# Tuning a minibinder against an actinomycete acetyltransferase

The starting design is a helical minibinder of 73 residues, modelled against a ribosomal protein N-acetylase from Actinomycetes.

Target: MNFHDVLPVRHDGVTLRPLADIDAEAYAEGTRDAAVRRYAHLPLPEYTPDTVRELARSDVRRGLDDGTLAVLSIVEDTHDTFLGSLVLFDIAEDQAEVGFWLAPHARGRGVAHRALAASAALARALGLSTLTARTDPTNTSSRRTLTAAGFAPDGPPRHSTTPSGTSMSTQYYRLPLR

Starting design: MESIWQALRRMLREAKEKGVSEEEAERMLEELIEEYKDAGVLVLLYLAYQLGDYSPYVYKKAREAIKRRRGER

The predicted pose of the binder on its target:
């Protein structure tokens, strides 16, 4: 699997490309938003611009090179404005899971749907047969976005524990790519 | 060719089915992480998010790796 052969990917005014140094300030600011902190389950407790730049040069690059993790920026085509982040993880030979968050200013504008469509195009170009996703069953906005992007529920909600030890219920979704 | 993600899920499924001790499960995780040592800290942290019941183990190891890499307390 070679992300470098396929990225960047565009869909309807939105581009997915690797998280880069130029995103550092916008990414860090986006992660301070209350909704992002509550719902995105970000892997680090705090992001500064320097942290983001370091990750872009290290773990993000390694994950792309190895095909084990893709941490991407969602950007506007015209001005390369940072709109949020999309991640492919839990990567297997024929499937991966997608997660994403939007910067506050990017919400309510169809960006999430376009980013998910771009991720499906990316996953197809990589030869994957399935994308998976998950969300809180009570997050009706996320469920509508996933459904609009062609994802369907994959069984009943599942119980899980967050890294902080909090128990949660999660609805899984699948998107066939073939 | 098994990804780190698939290897971890298989290992945790086997550990749960066999009822191994928490200490033995921790050793199994350490061995897996060493095998995939080039995966990086973000991969470990996203694994923690994925895994539910075993996420505290992976999260702890990822935090330790972050501290060692940065020289921070």
């Amino acid at each position: 699997m070679n992300f470098h052969d396929v990225l960047p990917v565009r869909h309807d005014g939105v581009t997915l490309r690797p998280l880069a140094d130029i995103d550092a300030e916008a990414y860090a600011e986006g992660t301070r938003d209350a909704a992002v902190r509550r719902y995105a389950h970000l892997p680090l407790p705090e992001y500064t611009p320097d942290t983001v730049r370091e990750l872009a040069r290290s773990d993000v690059r390694r994950g792309l090179d190895d095909g084990t993790l893709a941490v991407l920026s969602i950007v506007e085509d015209t001005h390369d404005t940072f709109l949020g982040s999309l991640v492919l993880f839990d990567i297997a030979e024929d499937q991966a899971e997608v997660g994403f968050w939007l910067a506050p200013h990017a919400r309510g504008r169809g960006v999430a749907h376009r980013a998910l469509a771009a991720s499906a195009a990316l996953a197809r170009a990589l030869g994957l047969s399935t994308l998976t996703a998950r969300t809180d069953p009570t997050n009706t906005s996320s469920r509508r976005t996933l459904t609009a992007a062609g994802f369907a529920p994959d069984g009943p909600p599942r119980h899980s524990t967050t890294p902080s030890g909090t128990s949660m219920s999660t609805q899984y979704y699948r998107l066939p790519l073939r | 060719m098994e990804s780190i993600w698939q290897a971890l899920r298989r290992m945790l499924r086997e550990a749960k089915e066999k009822g191994v001790s928490e200490e033995e499960a921790e050793r199994m995780l350490e061995e897996l992480i060493e095998e995939y040592k080039d995966a990086g800290v973000l991969v470990l942290l996203y694994l923690a998010y994925q895994l539910g019941d075993y996420s505290p183990y992976v999260y702890k190891k990822a935090r330790e790796a972050i501290k060692r890499r940065r020289g921070e307390r």

The binder's helix 3 supplies most of the interface. Its Leu42, Val43, Leu45, Tyr46 and Tyr49 cover a largely nonpolar target surface that includes Pro43, Leu44, Leu55, Leu69 and Phe89, while its Gln50 hydrogen-bonds to the target's Glu97 and Arg134. Helices 1 and 4 add contacts through Trp5, Arg9, Tyr59 and Arg69.

All structures here are computed, so every effect on binding is a prediction, not a measurement. Each design mutates the binder and is compared with the best design so far.

## 1. A48F + S55D

Ala48 in helix 3 grazes the target's Pro163, and Ser55 in a loop brushes target residues Thr161 to Pro163. Is A48F + S55D predicted to bind more tightly or more loosely?

More loosely, and it is dropped. No reliable binding mode emerges. Added bulk or charge may crowd this edge, but either mutation could be responsible.

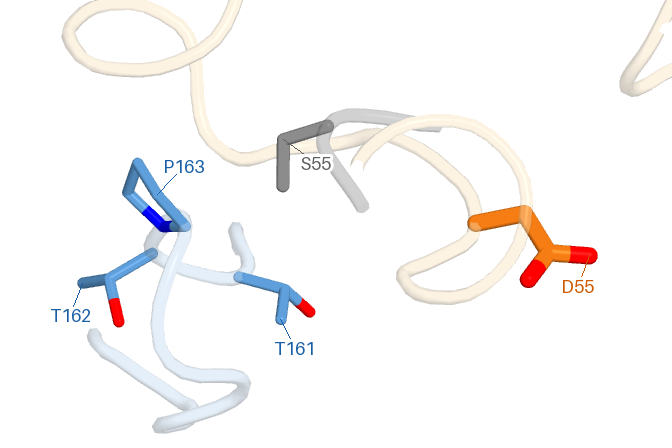
S55D overlaid on the earlier pose, with the old side chain gray, the new one orange and the target's Thr161, Thr162 and Pro163 blue. Only one of the repeated predictions is pictured each time, with dashes for its possible hydrogen bonds; the text goes by what most predictions agree on, which may be fewer bonds.

## 2. M1I + D38L

Both are loop residues: Met1 has no lasting target contact, and Asp38 just reaches the target's Arg62. How is M1I + D38L predicted to affect complex formation?

It is strongly disfavoured and set aside. The model cannot place the binder confidently. Losing a negative charge near Arg62 might matter, though such sparse contacts explain little.

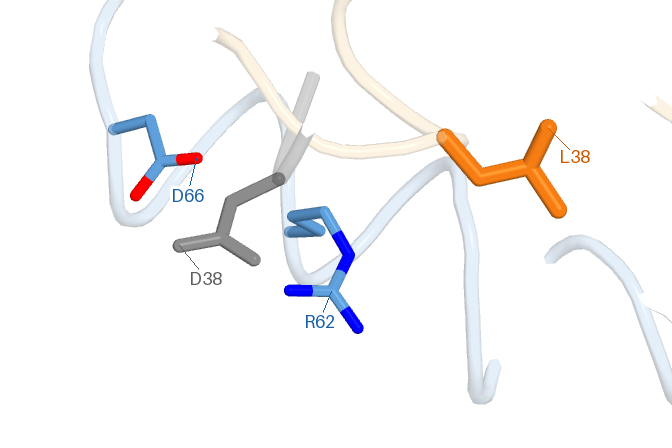
D38L overlaid on the earlier pose, near the target's Arg62 and Asp66.

## 3. A48Q

Ala48, lightly touching the target's Pro163, now changes alone. Keep or toss A48Q?

Toss; predicted binding worsens sharply, leaving no dependable pose. Both larger residues tried here appear in poorer designs, suggesting that the position has little room.

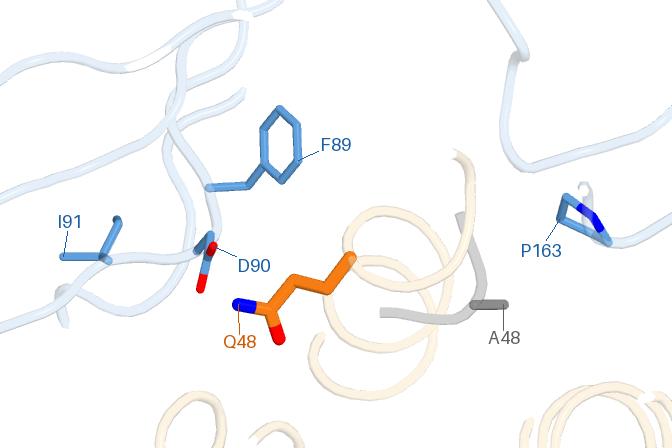
A48Q overlaid on the earlier pose, with the target's Phe89, Asp90, Ile91 and Pro163.

## 4. W5E + R69F

Trp5 in helix 1 rests against the target's Phe89, Asp90 and Ile91 and hydrogen-bonds to its Thr68 backbone. Arg69 in helix 4 forms a salt bridge with the target's Asp59. What is the verdict on W5E + R69F?

Highly detrimental in the prediction, so it is discarded. The pose becomes uncertain. Glutamate cannot replace an indole's broad surface, and phenylalanine cannot form a salt bridge; either loss could suffice.

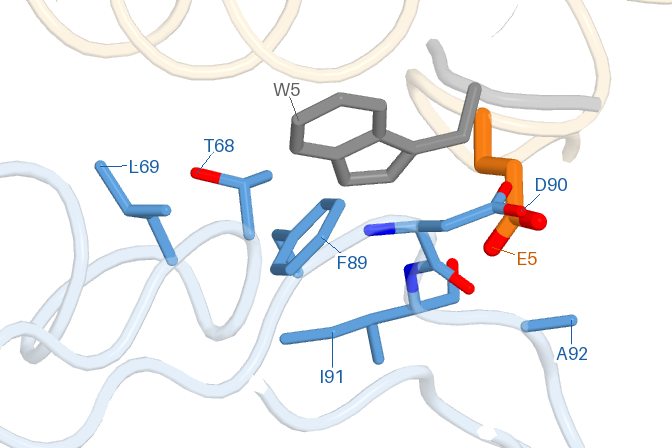
W5E overlaid on the earlier pose, among the target's Thr68, Phe89, Asp90 and Ile91.

## 5. R9I + L42V

Arg9 in helix 1 forms a salt bridge with the target's Asp90. Leu42 in helix 3 lies against the target's Leu55 and Asp59, its backbone hydrogen-bonding to the latter. Should R9I + L42V tighten or loosen binding?

It is predicted to loosen it greatly and is rejected. No convincing complex forms in the model. Isoleucine removes the charge, while valine is shorter and less suited to helices than leucine; the two effects cannot be separated.

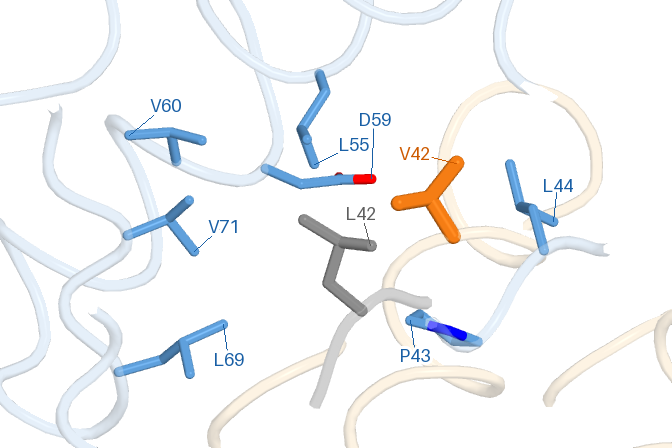
L42V beside the target's Pro43, Leu44, Leu55, Asp59 and Leu69.

## 6. D38P + L42Q

Asp38 skims the target's Arg62, and Leu42 meets its Leu55 and Asp59. What does D38P + L42Q do to complex formation?

The complex is predicted to be heavily disfavoured, and neither mutation stays. The binder's placement is unresolved. Proline may restrict the loop, or glutamine may be too polar for Leu42's surroundings.

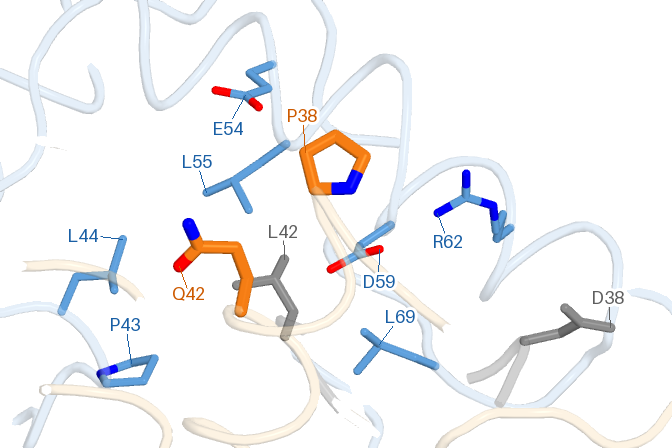
D38P + L42Q near the target's Leu55, Asp59, Arg62 and Leu69.

## 7. R9Y

Arg9, the partner of the target's Asp90, now changes alone. Is R9Y one to keep or toss?

Toss; modelled binding is far worse, with no trustworthy pose. This isolates Arg9's importance. Neither tyrosine nor isoleucine can pair with a carboxylate as arginine does, so positive charge is probably needed.

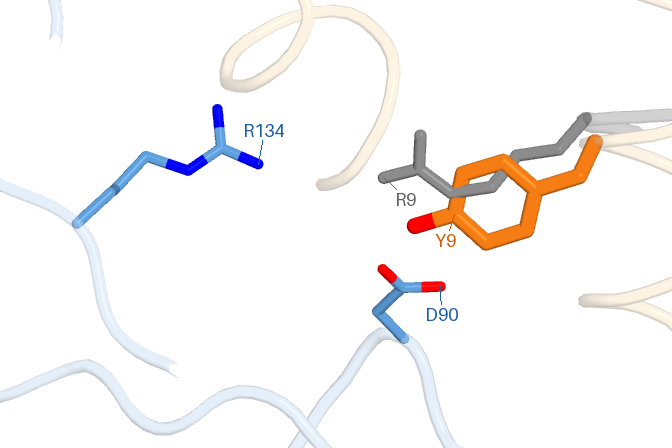
R9Y overlaid on the earlier pose, with the target's Asp90 and Arg134.

## 8. L45E

Leu45 in helix 3 leans on the target's Pro43 and Leu44. What is the verdict on L45E?

Highly beneficial in the prediction, making this the best design so far. Glu45 touches the same residues, presumably through its methylene groups, perhaps leaving its charge in solvent. Elsewhere, the binder's Asp53 gains a hydrogen bond to the target's Ser160, while its Arg73 approaches the like-charged target Arg62. These changes do not fully explain so large a gain.

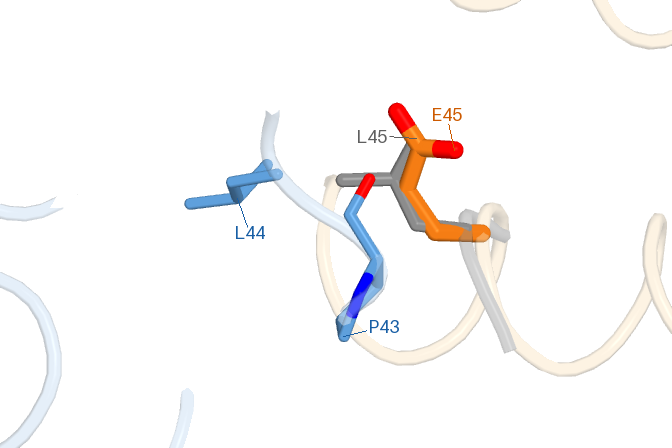
L45E against the target's Pro43 and Leu44.

## 9. E2P

Glu2, in the N-terminal loop, has no persistent target contact. Does E2P make a tighter or a looser binder?

Neither; predicted affinity is about the same, so Glu2 stays. Proline makes no steady contact either, which probably explains the tolerance.

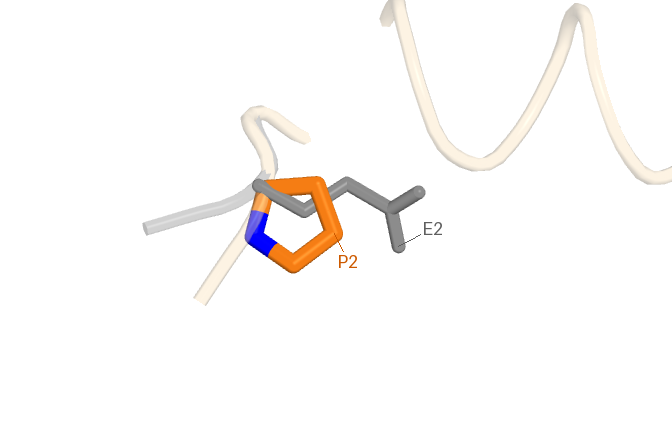
E2P, with no target residue close enough to be drawn.

## 10. G40M + L42V

Gly40, in the loop before helix 3, grazes the target's Asp59 and Arg62. Leu42 now contacts the target's Pro43, Asp59 and Leu69, retaining its backbone hydrogen bond. How should G40M + L42V affect complex formation?

It is predicted to be strongly disfavoured and is dropped. The model settles on no clear pose. Valine's second poor showing casts suspicion on it, but methionine could also disrupt a turn that needs glycine.

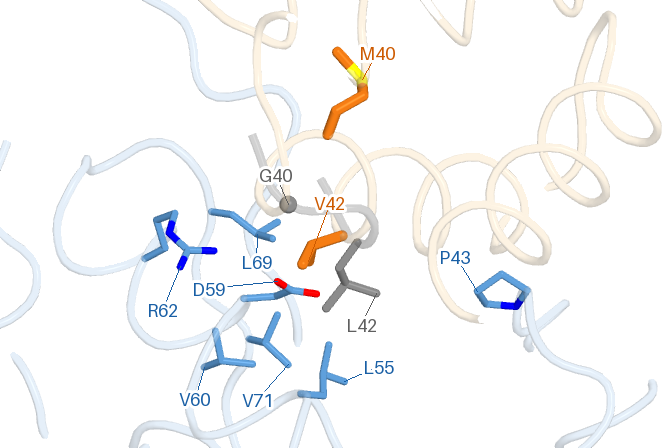
G40M + L42V near the target's Pro43, Leu55, Asp59, Arg62 and Leu69.

## 11. L8F + V43N

Leu8 in helix 1 makes no steady target contact, while Val43 in helix 3 touches the target's Leu69. Keep or toss L8F + V43N?

Keep; predicted binding improves, and both mutations join the best design so far. Asn43 preserves the Leu69 contact and adds a hydrogen bond to the target's Thr68, which the binder's Ile4 now touches too. The binder's Arg9, Asp53 and Tyr59 lose contacts with the target's Ala92, Ser160 and Thr161, respectively. The new hydrogen bond is a plausible benefit, although Phe8, still off the interface, could help internally.

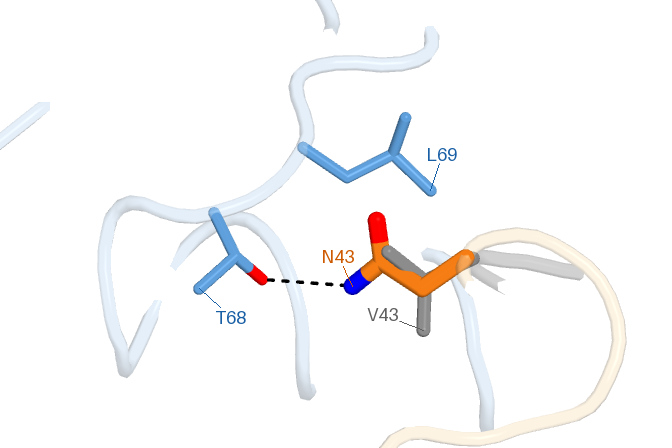
V43N beside the target's Thr68 and Leu69.

## 12. S3T + I33L

Ser3 in the N-terminal loop brushes the target's Thr68 and Ile91; Ile33 in helix 2 has no regular target contact. What is the verdict on S3T + I33L?

Predicted to be beneficial, and both are carried forward. Thr3 settles against Thr68 as the binder's Ile4 leaves it. The binder's Arg9 regains the target's Ala92, and its Asp38 loses a backbone hydrogen bond to the target's Arg62. Threonine's extra methyl may improve the fit, or Leu33, without touching the target, may steady its helix.

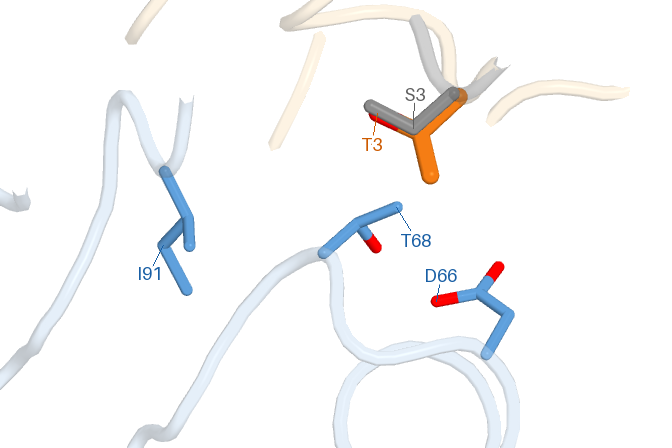
S3T with the target's Asp66, Thr68 and Ile91.

## 13. L42S + P56Y

Leu42 now nestles among the target's Pro43, Leu44, Leu55, Asp59 and Leu69. Pro56 in helix 4 just meets the target's Thr161. Is L42S + P56Y expected to bind more tightly or more loosely?

Far more loosely, so it is discarded. No reliable arrangement is found. Serine would leave much of leucine's space empty, although the bulky tyrosine could also interfere.

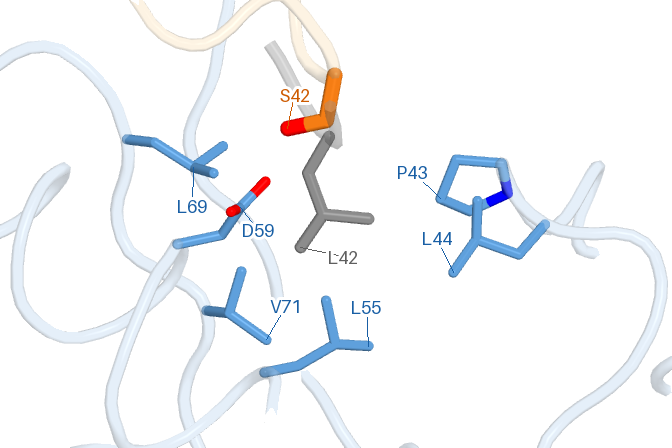
L42S overlaid on the earlier pose, among the target's Pro43, Leu44, Leu55, Asp59 and Leu69.

## 14. T3L + D38N

Thr3 rests on the target's Thr68, and Asp38 lightly touches its Arg62. What is predicted for complex formation with T3L + D38N?

It is strongly disfavoured, and neither mutation is retained. The pose is again uncertain. Leucine may be too large at position 3. Alternatively, Asp38's charge may matter: all three replacements remove it, though none is tested alone.

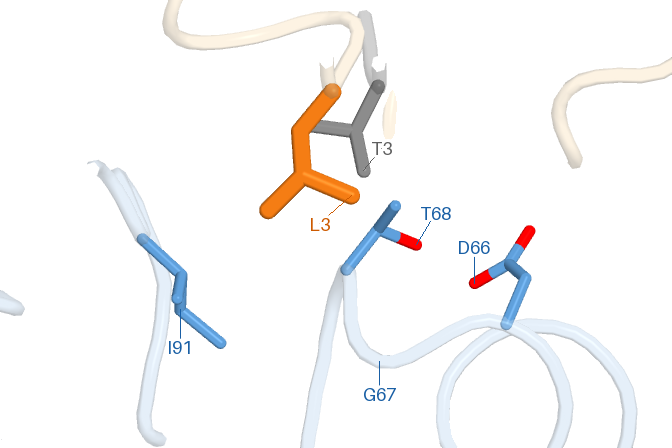
T3L near the target's Asp66, Gly67, Thr68 and Ile91.

## 15. R13K

Arg13 in helix 1 forms a salt bridge with the target's Glu93. Keep or toss R13K?

Either; predicted binding is essentially unchanged, and Arg13 stays. Lys13 holds no steady contact, suggesting that this bridge is dispensable. Meanwhile, the binder's Tyr59 trades contact with the target's Thr162 for a hydrogen bond to its Pro163 backbone.

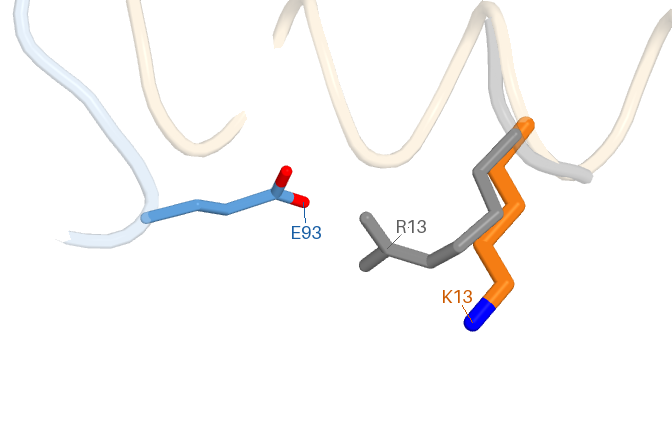
R13K near the target's Glu93.

## 16. R70K

Arg70 in helix 4 has no stable target contact. What is the verdict on R70K?

Neutral in the prediction, so Arg70 remains. Lysine keeps the charge and likewise stays off the interface. The binder's Tyr59 again gains a hydrogen bond to the target's Pro163 backbone, without evident benefit.

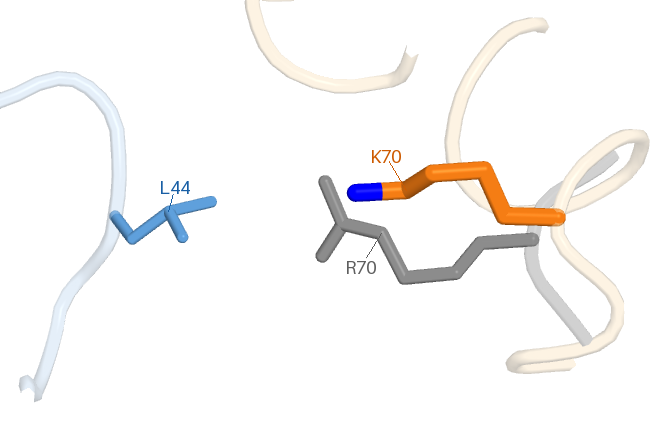
R70K with the target's Leu44.

## 17. N43H

Asn43 hydrogen-bonds to the target's Thr68 and touches its Leu69. Does N43H give a tighter or a looser binder?

A much looser one is predicted, so Asn43 stays. His43 keeps both contacts, and the binder's Trp5 gains the target's Ile91. However, the binder's Leu42, Gln50 and Tyr59 lose contact with the target's Leu69, Phe89 and Thr162, respectively. The ring, larger than valine or asparagine, may nudge helix 3 out of place.

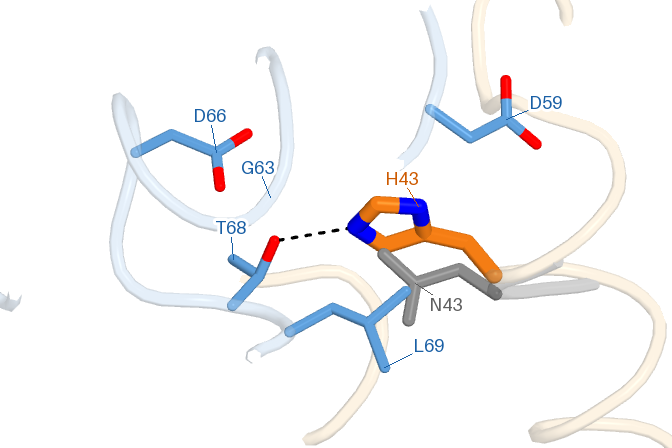
N43H among the target's Asp59, Asp66, Thr68 and Leu69.

## 18. Y59F

Tyr59 in helix 4 lies along the target's Thr161, Thr162 and Pro163. How is Y59F predicted to affect complex formation?

It leaves it about the same, and Tyr59 is retained. Phe59 covers the same residues, implying that the ring does the work and the hydroxyl adds little.

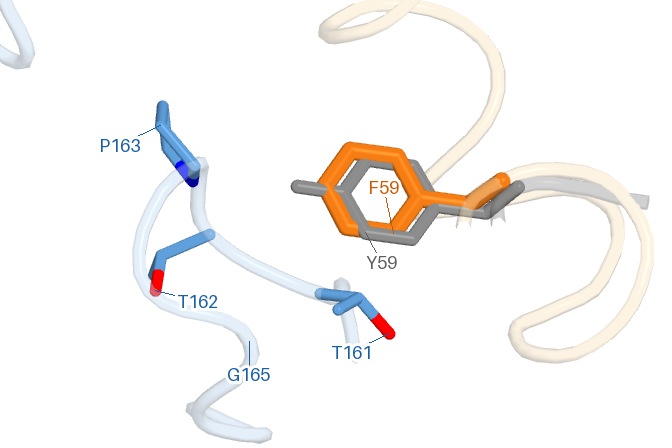
Y59F along the target's Thr161, Thr162 and Pro163.

## The final design and what the target favours

Design 12 is the best overall, carrying S3T + L8F + I33L + V43N + L45E. It is predicted to bind far better than the starting design, with a confidently modelled interface.

Final design: METIWQAFRRMLREAKEKGVSEEEAERMLEELLEEYKDAGVLNLEYLAYQLGDYSPYVYKKAREAIKRRRGER

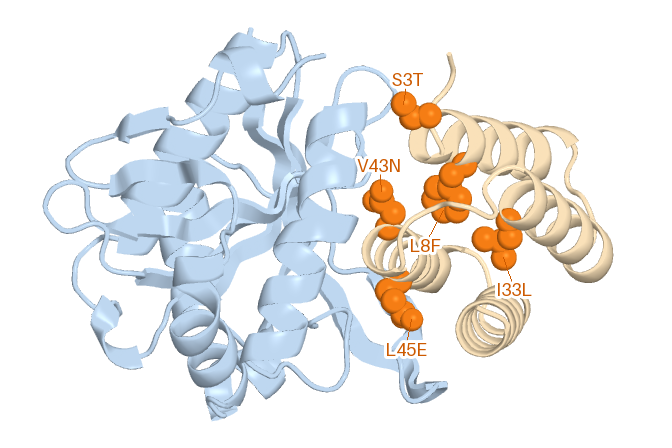
The final complex, with the target pale blue, the binder pale orange and side chains that differ from the start as orange spheres.

The predictions favour a binder anchored by helix 3. Leucine suits position 42, filling the target's nonpolar patch around Leu55 and Leu69, although its replacements were only tested in pairs. Position 43 favours a compact residue, such as asparagine bonding to the target's Thr68, and position 45 prefers glutamate to leucine. The binder's Tyr46 and Tyr49 provide aromatic packing, while its Gln50 and Asp53 engage the target's Arg134; these were never mutated.

Around that core, the models favour arginine at position 9 facing the target's Asp90 and an aromatic ring at 59, with weaker evidence for Trp5 and Thr3. Positions 2, 13 and 70 tolerate the substitutions tried. The predictions argue against a larger residue at 48, histidine at 43 and loss of the charge at 9 and, less certainly, against replacing Leu42, Asp38 or Gly40.